What an Antibody Needs to Hold a Lysine-Rich Patch on an Integrase-Type Domain

Look first at the surface the binder covers. The target is an integrase DNA-binding domain-containing protein from Enterobacterales, and the patch in question is small and mixed in character. A loop carries T3, F4, K5 and T7; a helix follows with K8, A9, K10, E12 and S13; then the chain turns through L14 and P15. D68, on another helix, sits at the edge. So there are three lysines offering positive charge, one acid, and some modest greasy surface.

Target sequence: METFKFTKAKLESLPPAERGQVEYGDTVVNGLRIRIGTSGVKSFCISRKRNGKFIRAILGRFPDLSIDNARAKALEVLG

The binder is an antibody Fv, heavy chain H: and light chain L:, with residues numbered sequentially along each chain.

Starting design, heavy then light chain: VH: EVQLVESGGGLVQPGGSLRLSCAASGFTFSRYNMHWVRQAPGKGLEWVSAIMPDGSITYYADSVKGRFTISRDNSKNTLYLQMNSLRAEDTAVYYCARGQLIGREPAFNFDVWGQGTLVTVSS VL: DIQMTQSPSSLSASVGDRVTITCQASQDISDDLNWYQQKPGKAPKLLIYDASKLQTGVPSRFSGSGSGTDFTFTISSLQPEDIATYYCQQDDAWPLTFGQGTKVEIK

The two are predicted to dock like this:
């Protein structure tokens, strides 16, 4: 999985997936991801294994959910 | 040696068209986002347009939307700017600029620039 | 669009002086701020990226700081070869935007 620091410019520049979904990780908050389907819809999500348990959740869509708020939600959930 | 060389500038009348080219060498062109940045005589820098590495996504300043088209040919290591419906306020030196890669992470700052090509739009 | 305002528009200083230039963004851009030097008749050169990171090959007398909306660029000891116009540029959001520039001259 490719990672980079999330910025609005970088997230807007991500193309739709050719098939299925593509995920990228944020370098600022470990476990925060952006998921992109074939439609080009971009959804913040979390995916992290903690204490033997696997945590997965959809946090909201970019840009409606801001990067700052997505990071805050991810930190609250991942903890 | 990493190098960007612009060409295609010149004198054109208002409403005319020009096509700028930027020849890239010394790096893997297809891995980098590329930009045009212009500077009117005696004025500051203005970002004009961007194109992503595979050419699938482009961005434009509002001042040029609908008139300018950025494109690239990765097989020829060349960036282009098609400029249509030119106006006097488009008069500037046009720079080709490479978006930086920090390791494998793309950025939208400009670590390599050409020397520019002058476009003059005048009656 | 994010407006970038530099201050001052120009300054004149002596060799060896500490020079400070500020850049203010019209909204929070985190640390997504770059600084360029442009000498007369030349293309711009990247000096600082991500607000404070020194580009490879750039002398250590150049530095940057700040986050959010207020950023500072510093030349710790001005040299004759530092005569140039300096620009800030944000890459937080499209469209990318530059400050209007700060012209630095030697007294």
């Amino acid at each position: 999985m490719e990672t980079f620091k999330f910025t609005k410019a970088k997230l807007e520049s991500l193309p739709p997936a050719e098939r299925g979904q593509v995920e990228y990780g944020d370098t600022v908050v470990n476990g925060l991801r952006i998921r992109i389907g074939t439609s080009g819809v971009k959804s913040f999500c979390i995916s992290r294994k903690r204490n033997g348990k696997f945590i997965r959740a959809i946090l909201g869509r970019f840009p409606d959910l801001s990067i700052d708020n997505a990071r805050a939600k991810a930190l609250e959930v991942l903890g | 040696e990493v190098q960007l060389v612009e060409s295609g500038g010149g004198l054109v009348q208002p409403g005319g068209s020009l096509r700028l080219s930027c020849a890239a060498s010394g790096f893997t062109f297809s891995r980098y986002n590329m930009h045009w940045v212009r500077q009117a005589p005696g004025k500051g820098l203005e970002w004009v347009s961007a194109i992503m590495p595979d050419g699938s996504i482009t961005y434009y300043a509002d001042s040029v939307k609908g008139r300018f088209t950025i494109s690239r040919d990765n097989s020829k290591n060349t960036l282009y700017l098609q400029m249509n419906s030119l106006r006097a306020e488009d008069t500037a030196v046009y720079y080709c600029a490479r978006g930086q890669l920090i390791g494998r992470e793309p950025a939208f700052n400009f670590d390599v620039w050409g020397q520019g090509t002058l476009v003059t739009v005048s009656s | 669009d994010i407006q970038m305002t530099q201050s001052p528009s120009s300054l004149s200083a002596s060799v060896g002086d500490r020079v400070t230039i500020t850049c203010q963004a019209s909204q929070d851009i985190s640390d997504d701020l770059n600084w360029y030097q442009q000498k007369p008749g030349k293309a711009p050169k990247l000096l600082i990226y991500d607000a404070s990171k020194l580009q490879t090959g750039v002398p250590s007398r150049f530095s940057g700081s700040g986050s959010g909306t207020d950023f500072t660029f510093t030349i710790s000891s001005l040299q004759p070869e530092d005569i140039a116009t300096y620009y800030c540029q944000q890459d937080d959001a499209w469209p990318l935007t530059f400050g209007q520039g700060t012209k630095v001259e030697i007294k």

At the start, H:M52, H:I57 and H:Y59 lie over the S13 end, H:E105 pairs with K10, H:F108 rests on A9 and K10, and the light chain brings L:D31 and L:D32 to K5, L:D92 to K8 and L:W94 to A9 and E12. Structures and outcomes here are all computed; nobody has measured the binding. Each round edits the best design so far.

1. We need a binder at least as good as the best design so far. Does H:A107F, in CDR-H3, clear that bar?
Prediction: Yes, and it surpasses it by a large margin, so the edit is carried forward. Now, why? A107 only grazes the target's K10, and the much larger F107 does no more than that. The visible change is next door, where H:R104 now lies against E2 and forms a salt bridge with it. The direct contacts of F107 do not explain so large a gain; an indirect effect of the bulky aromatic ring on the loop is a reasonable inference, no more.

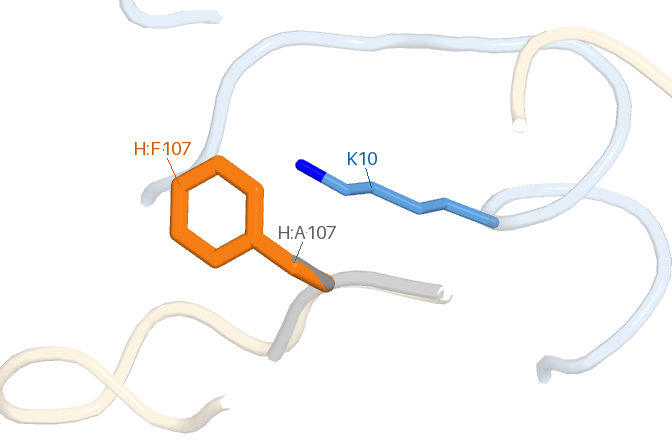
Close-up of H:A107F beside target residue K10, with the old side chain in gray, the new one in orange and the target in blue. Throughout, dashed lines are the polar contacts of just the one model drawn; the description keeps to bonds found in a majority of the models.

2. Is H:P106D + L:D32R, one edit in CDR-H3 and one in CDR-L1, an improvement over the best design so far for binding the target?
Prediction: No, it's a large step backward, and neither edit is kept. Before, P106 gives a hydrogen bond from its own backbone to K10, and L:D32 holds K5 through a salt bridge. Afterwards the model cannot place the complex with confidence, so there are no new contacts to trust. An arginine facing K5 would put positive charge against positive charge, which probably hurts, but the two edits came together and the blame cannot be divided.

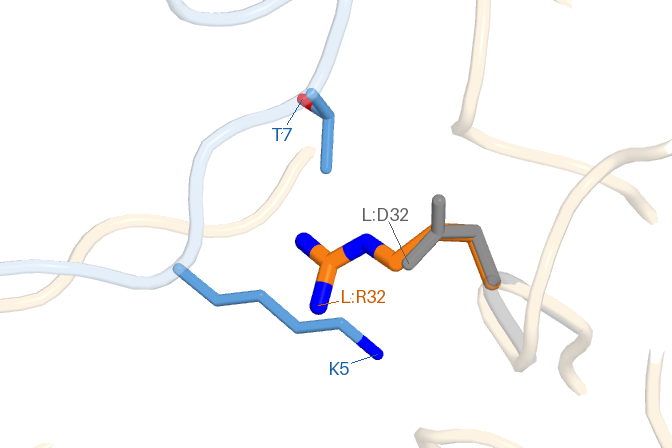
Close-up of L:D32R, with target residues K5 and T7 drawn.

3. When you have a moment, consider how L:W94Q, in CDR-L3, compares with the best design so far in its affinity for the target.
Prediction: It falls short of the reference, plainly though not drastically, and W94 stays. The tryptophan covers A9 and E12 and its side chain hydrogen-bonds to the backbone of A9; Q94 finds no lasting partner. The whole binder also shifts. H:N33 picks up a hydrogen bond to S13, while H:I57 loses S13 and P15, and H:Y59 loses its bond to the backbone of E12. The likely reason is size: glutamine is too small and too polar to replace that broad aromatic surface.

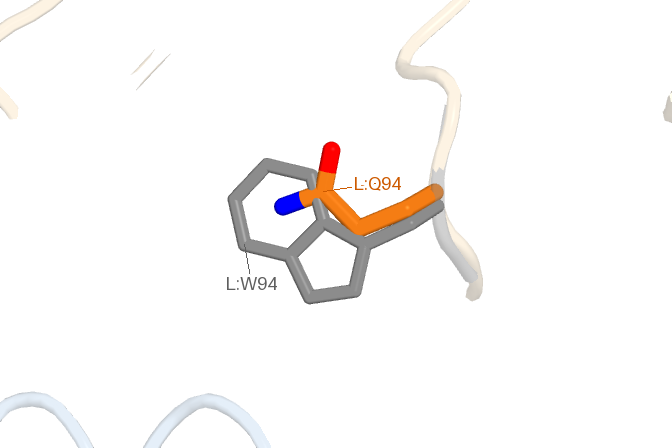
Close-up of L:W94Q, the old binder laid onto the new pose, with no target residue close enough to be drawn.

4. Is H:R104N + H:E105Q, two neighbors in CDR-H3, an upgrade over the best design so far for binding?
Prediction: No, it's a downgrade, a plain one, and both edits are dropped. R104 was paired with E2; N104 turns to Y24 instead, with a hydrogen bond and some packing. E105 touched F4, bonded to the backbone of K5 and made a salt bridge with K10; Q105 keeps only F4. The pose moves here too, with H:I57 leaving S13 and P15 while H:R31 reaches P15 and P16. Glutamine has no charge to offer K10, which may be part of the cost, though this pair alone cannot show which edit matters more.

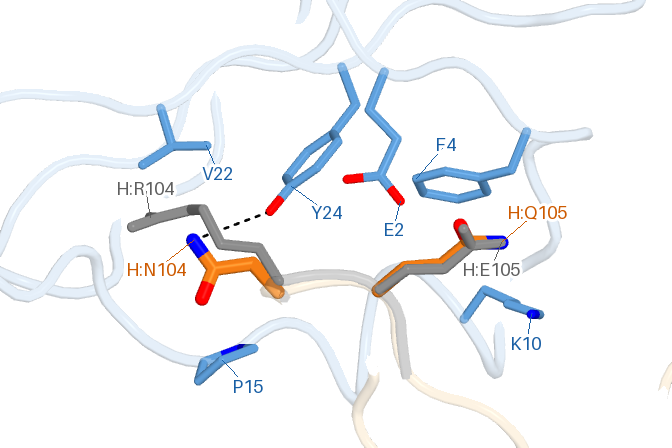
Close-up of H:R104N + H:E105Q, the old binder laid onto the new pose, with target residues E2, F4, K10, P15, V22 and Y24 drawn.

5. The bar is again the best design so far. Does H:R104S + L:D32N, in CDR-H3 and CDR-L1, clear it?
Prediction: Yes, and it surpasses it clearly, so both edits are carried forward. This should make you pause. S104 has no lasting contact with the target, so the salt bridge to E2 is gone, and N32 swaps its salt bridge with K5 for a hydrogen bond. On paper the interface has lost charge pairing, and the contacts do not explain the gain. What we may infer is that neither of those salt bridges is indispensable. Which edit helps, or whether both do, stays open.

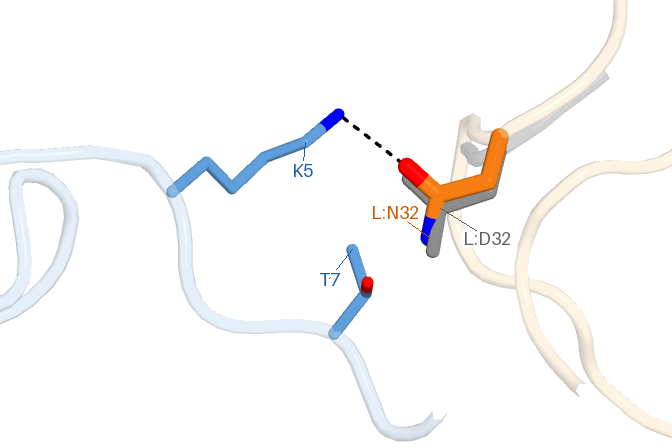
Close-up of L:D32N, with target residues K5 and T7 drawn.

6. Is H:F108K, in CDR-H3, an improvement over the best design so far for binding the target?
Prediction: No, it's a big step backward, and F108 stays. The phenylalanine rests on A9 and K10. With lysine there, the model no longer settles on a believable pose. This edit stands alone, so the loss belongs to it. The probable reason is simple: a flat, greasy ring is exchanged for a positive charge right beside the target's own K10.

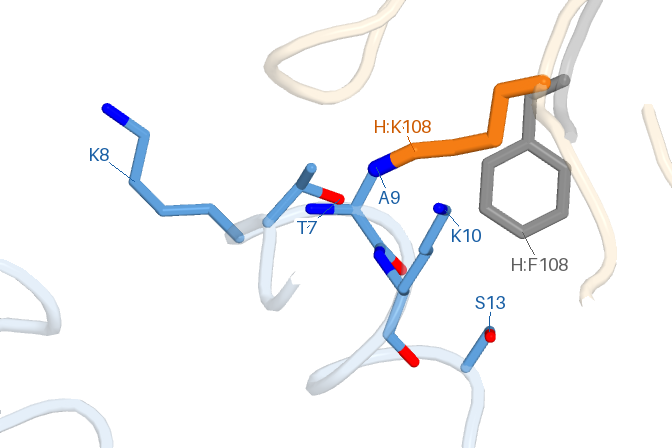
Close-up of H:F108K, the variant laid onto the earlier design's pose, with target residues T7, K8, A9, K10 and S13 drawn.

7. How would you expect H:F108E + L:W94F, in CDR-H3 and CDR-L3, to compare with the best design so far in affinity?
Prediction: It falls far short of the reference, and neither edit is kept. You might have hoped that a glutamate would please K10. Yet F108's packing on A9 and K10 is at stake, along with W94's cover over A9 and E12 and its bond to the A9 backbone, and the model offers no trustworthy pose in exchange. Perhaps position 108 needs greasy surface more than charge of either sign, but W94F changed at the same time and may share the blame.

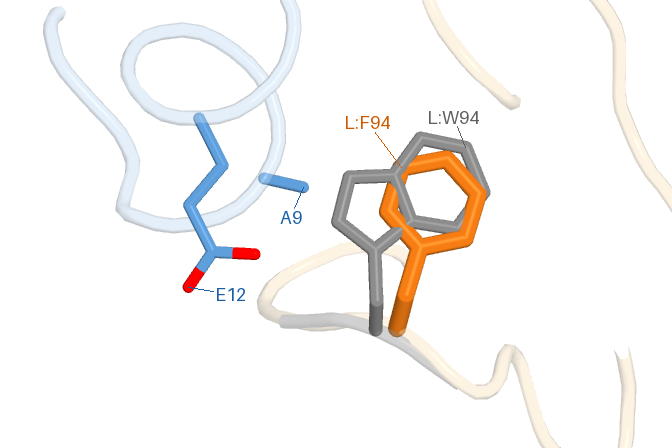
Close-up of L:W94F, the variant laid onto the earlier design's pose, with target residues A9 and E12 drawn.

8. Is L:S30R, in CDR-L1, an upgrade over the best design so far for binding?
Prediction: No, it's a sideways move, about level, and the edit is not carried forward. S30 has no lasting contact with the target. R30 does gain one, a salt bridge with D68, but it also comes close to R71, another positive charge. The attraction and the repulsion may roughly cancel.

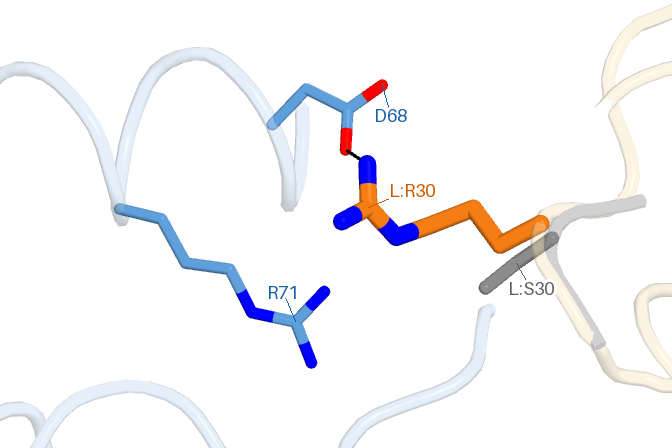
Close-up of L:S30R, with target residues D68 and R71 drawn.

9. Does H:Y59F, in CDR-H2, at least match the best design so far?
Prediction: Yes, and it surpasses it clearly, so the edit is carried forward. The change removes a single hydroxyl group. Y59 uses its side chain to hydrogen-bond to the backbone of E12 and S13 and packs on S13; F59 gives up those bonds and packs on both residues. The inference is that greasy contact is worth more here than the polar one.

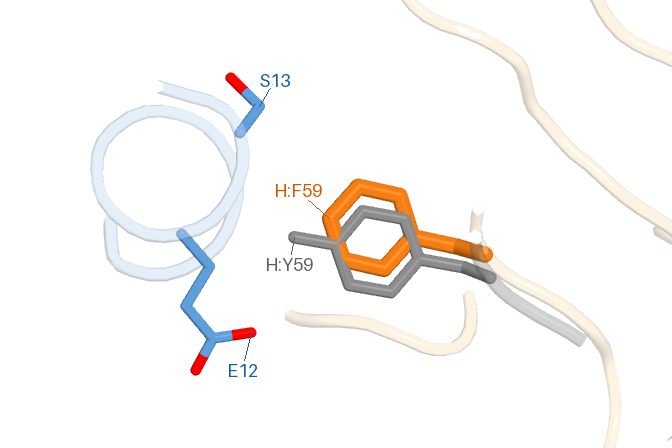
Close-up of H:Y59F, with target residues E12 and S13 drawn.

10. Is H:S56P, also in CDR-H2, an improvement over the best design so far for binding the target?
Prediction: No, it's on par, and S56 remains. The serine only brushes P15, and the proline has no steady contact at all. Little was there to lose, which probably explains why little changes.

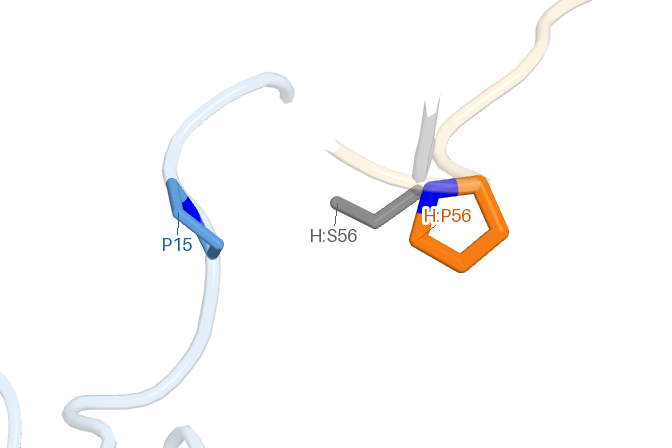
Close-up of H:S56P, with target residue P15 drawn.

11. Now H:F59S + H:F107D, in CDR-H2 and CDR-H3. How does this variant compare with the best design so far in its affinity for the target?
Prediction: It falls far short of the reference, and both phenylalanines stay. F59 packs on E12 and S13, while F107 only skims K10. With both replaced, no reliable pose remains. Two large aromatic side chains give way to small or charged ones, a likely cause, though the pair cannot tell us which loss weighs more.

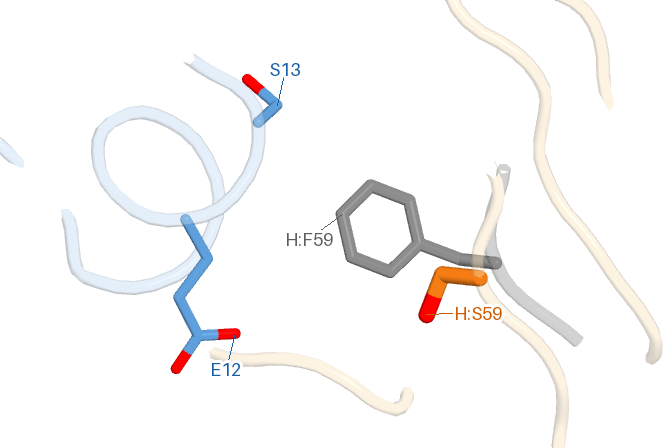
Close-up of H:F59S, with target residues E12 and S13 drawn.

12. Is H:I57D + L:D92S, in CDR-H2 and CDR-L3, an upgrade over the best design so far for binding?
Prediction: No, it's a severe downgrade, and neither edit is kept. I57 packs on S13 and P15; D57 merely grazes E12, S13, L14 and P15. On the light chain, S92 keeps the backbone-to-backbone hydrogen bonds with K8 and A9 but loses the salt bridge with K8. So greasy packing and a charge pair vanish together, and their shares cannot be separated.

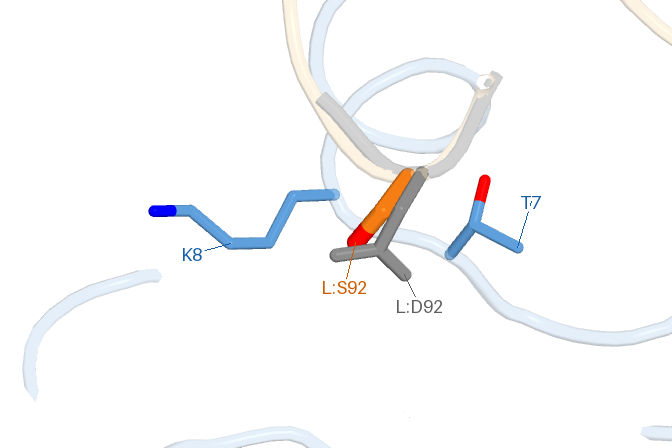
Close-up of L:D92S, with target residues T7 and K8 drawn.

13. Does H:F59Y + H:E105H, in CDR-H2 and CDR-H3, reach the level of the best design so far?
Prediction: No, it falls far short, and both edits are dropped. Y59 brings back its hydrogen bonds to the backbone of E12 and S13. H105 still touches F4 and gains T3, but gives up the K10 salt bridge and the bond to the K5 backbone. We have met Y59 in this setting before, and it trailed F59 by less than this. The extra loss therefore points toward E105H, plausibly because histidine cannot supply the negative charge that K10 meets in glutamate.

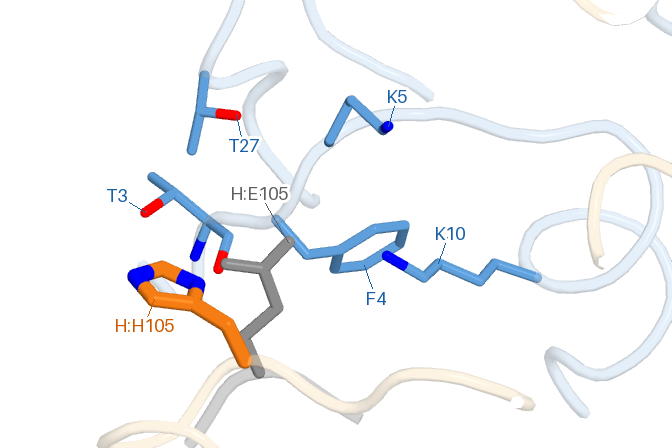
Close-up of H:E105H, with target residues T3, F4, K5, K10 and T27 drawn.

14. Is H:F107H + H:F108W, side by side in CDR-H3, an improvement over the best design so far for binding the target?
Prediction: No, it's a large step backward, and neither edit is kept. F107 grazes K10 and F108 packs on A9 and K10; with the new pair, the model finds no dependable pose. Both replacements are still aromatic, so aromaticity alone does not seem to be enough. Size or polarity may matter, but the contacts cannot say which.

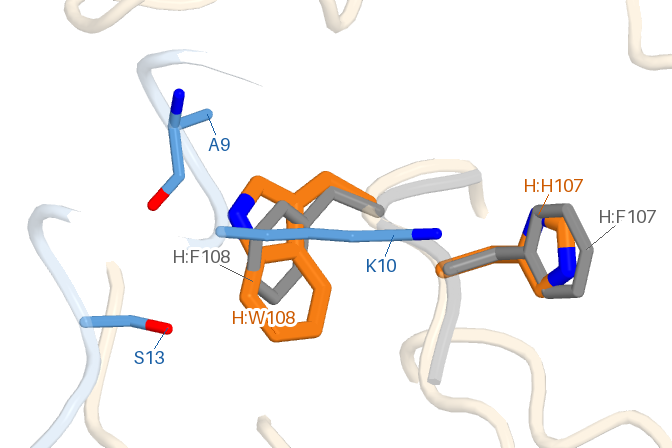
Close-up of H:F107H + H:F108W, with target residues A9, K10 and S13 drawn.

15. Finally, how does H:I57Q + H:E105W, in CDR-H2 and CDR-H3, compare with the best design so far in its affinity for the target?
Prediction: It falls short of the reference, plainly, and neither edit is carried forward. Q57 keeps S13 but loses P15. W105 hydrogen-bonds to T3 and packs on T27, while the contacts of E105 with F4, K5 and K10 disappear. New contacts are made, then, but they do not seem to repay the lost charge pair and packing.

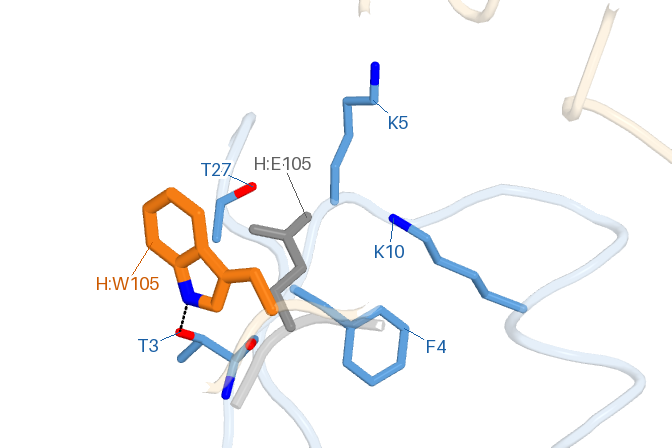
Close-up of H:E105W, with target residues T3, F4, K5, K10 and T27 drawn.

The overall best is therefore the design reached with H:Y59F. It differs from the start by H:Y59F, H:R104S, H:A107F and L:D32N, and is predicted to be far better than the starting design, with a confident interface.

Final design, heavy then light chain: VH: EVQLVESGGGLVQPGGSLRLSCAASGFTFSRYNMHWVRQAPGKGLEWVSAIMPDGSITFYADSVKGRFTISRDNSKNTLYLQMNSLRAEDTAVYYCARGQLIGSEPFFNFDVWGQGTLVTVSS VL: DIQMTQSPSSLSASVGDRVTITCQASQDISDNLNWYQQKPGKAPKLLIYDASKLQTGVPSRFSGSGSGTDFTFTISSLQPEDIATYYCQQDDAWPLTFGQGTKVEIK

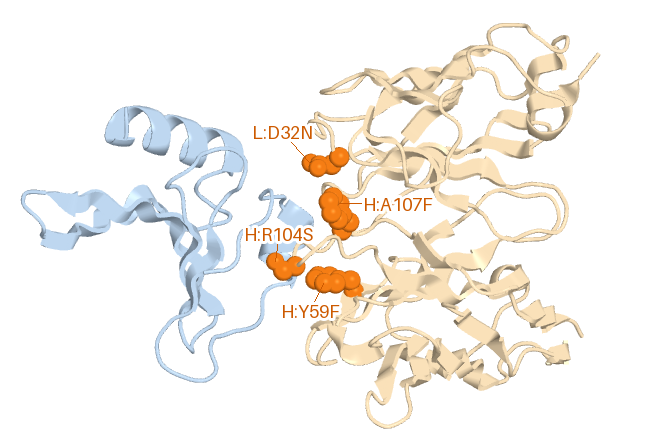
The whole final complex, target in pale blue and binder in pale orange, with the side chains that differ from the start shown as orange spheres.

What, then, does this target want from a binder? The predictions favor phenylalanine at H:108, over A9 and K10: lysine alone fails badly there, and glutamate and tryptophan fail in company. They favor phenylalanine at H:107 over alanine, with aspartate and histidine appearing only in losing pairs, even though its own contact is slight. Over E12, S13 and P15 they favor greasy side chains, phenylalanine at H:59 and, less certainly, isoleucine at H:57. L:W94 looks valuable for its broad cover of A9 and E12, since glutamine does worse.

For the lysines, negative charge seems to count most at H:E105, facing K10; every replacement there loses, though always alongside another edit. L:D92 pairs with K8, but its one test was also shared. K5 is more forgiving, as L:N32 serves well while L:D31 and L:D50 still pair with it. H:104 needs no salt bridge, and H:56 and L:30 appear to matter little. Above all, avoid putting positive charge against the lysines, or trading the central greasy contacts for polar ones.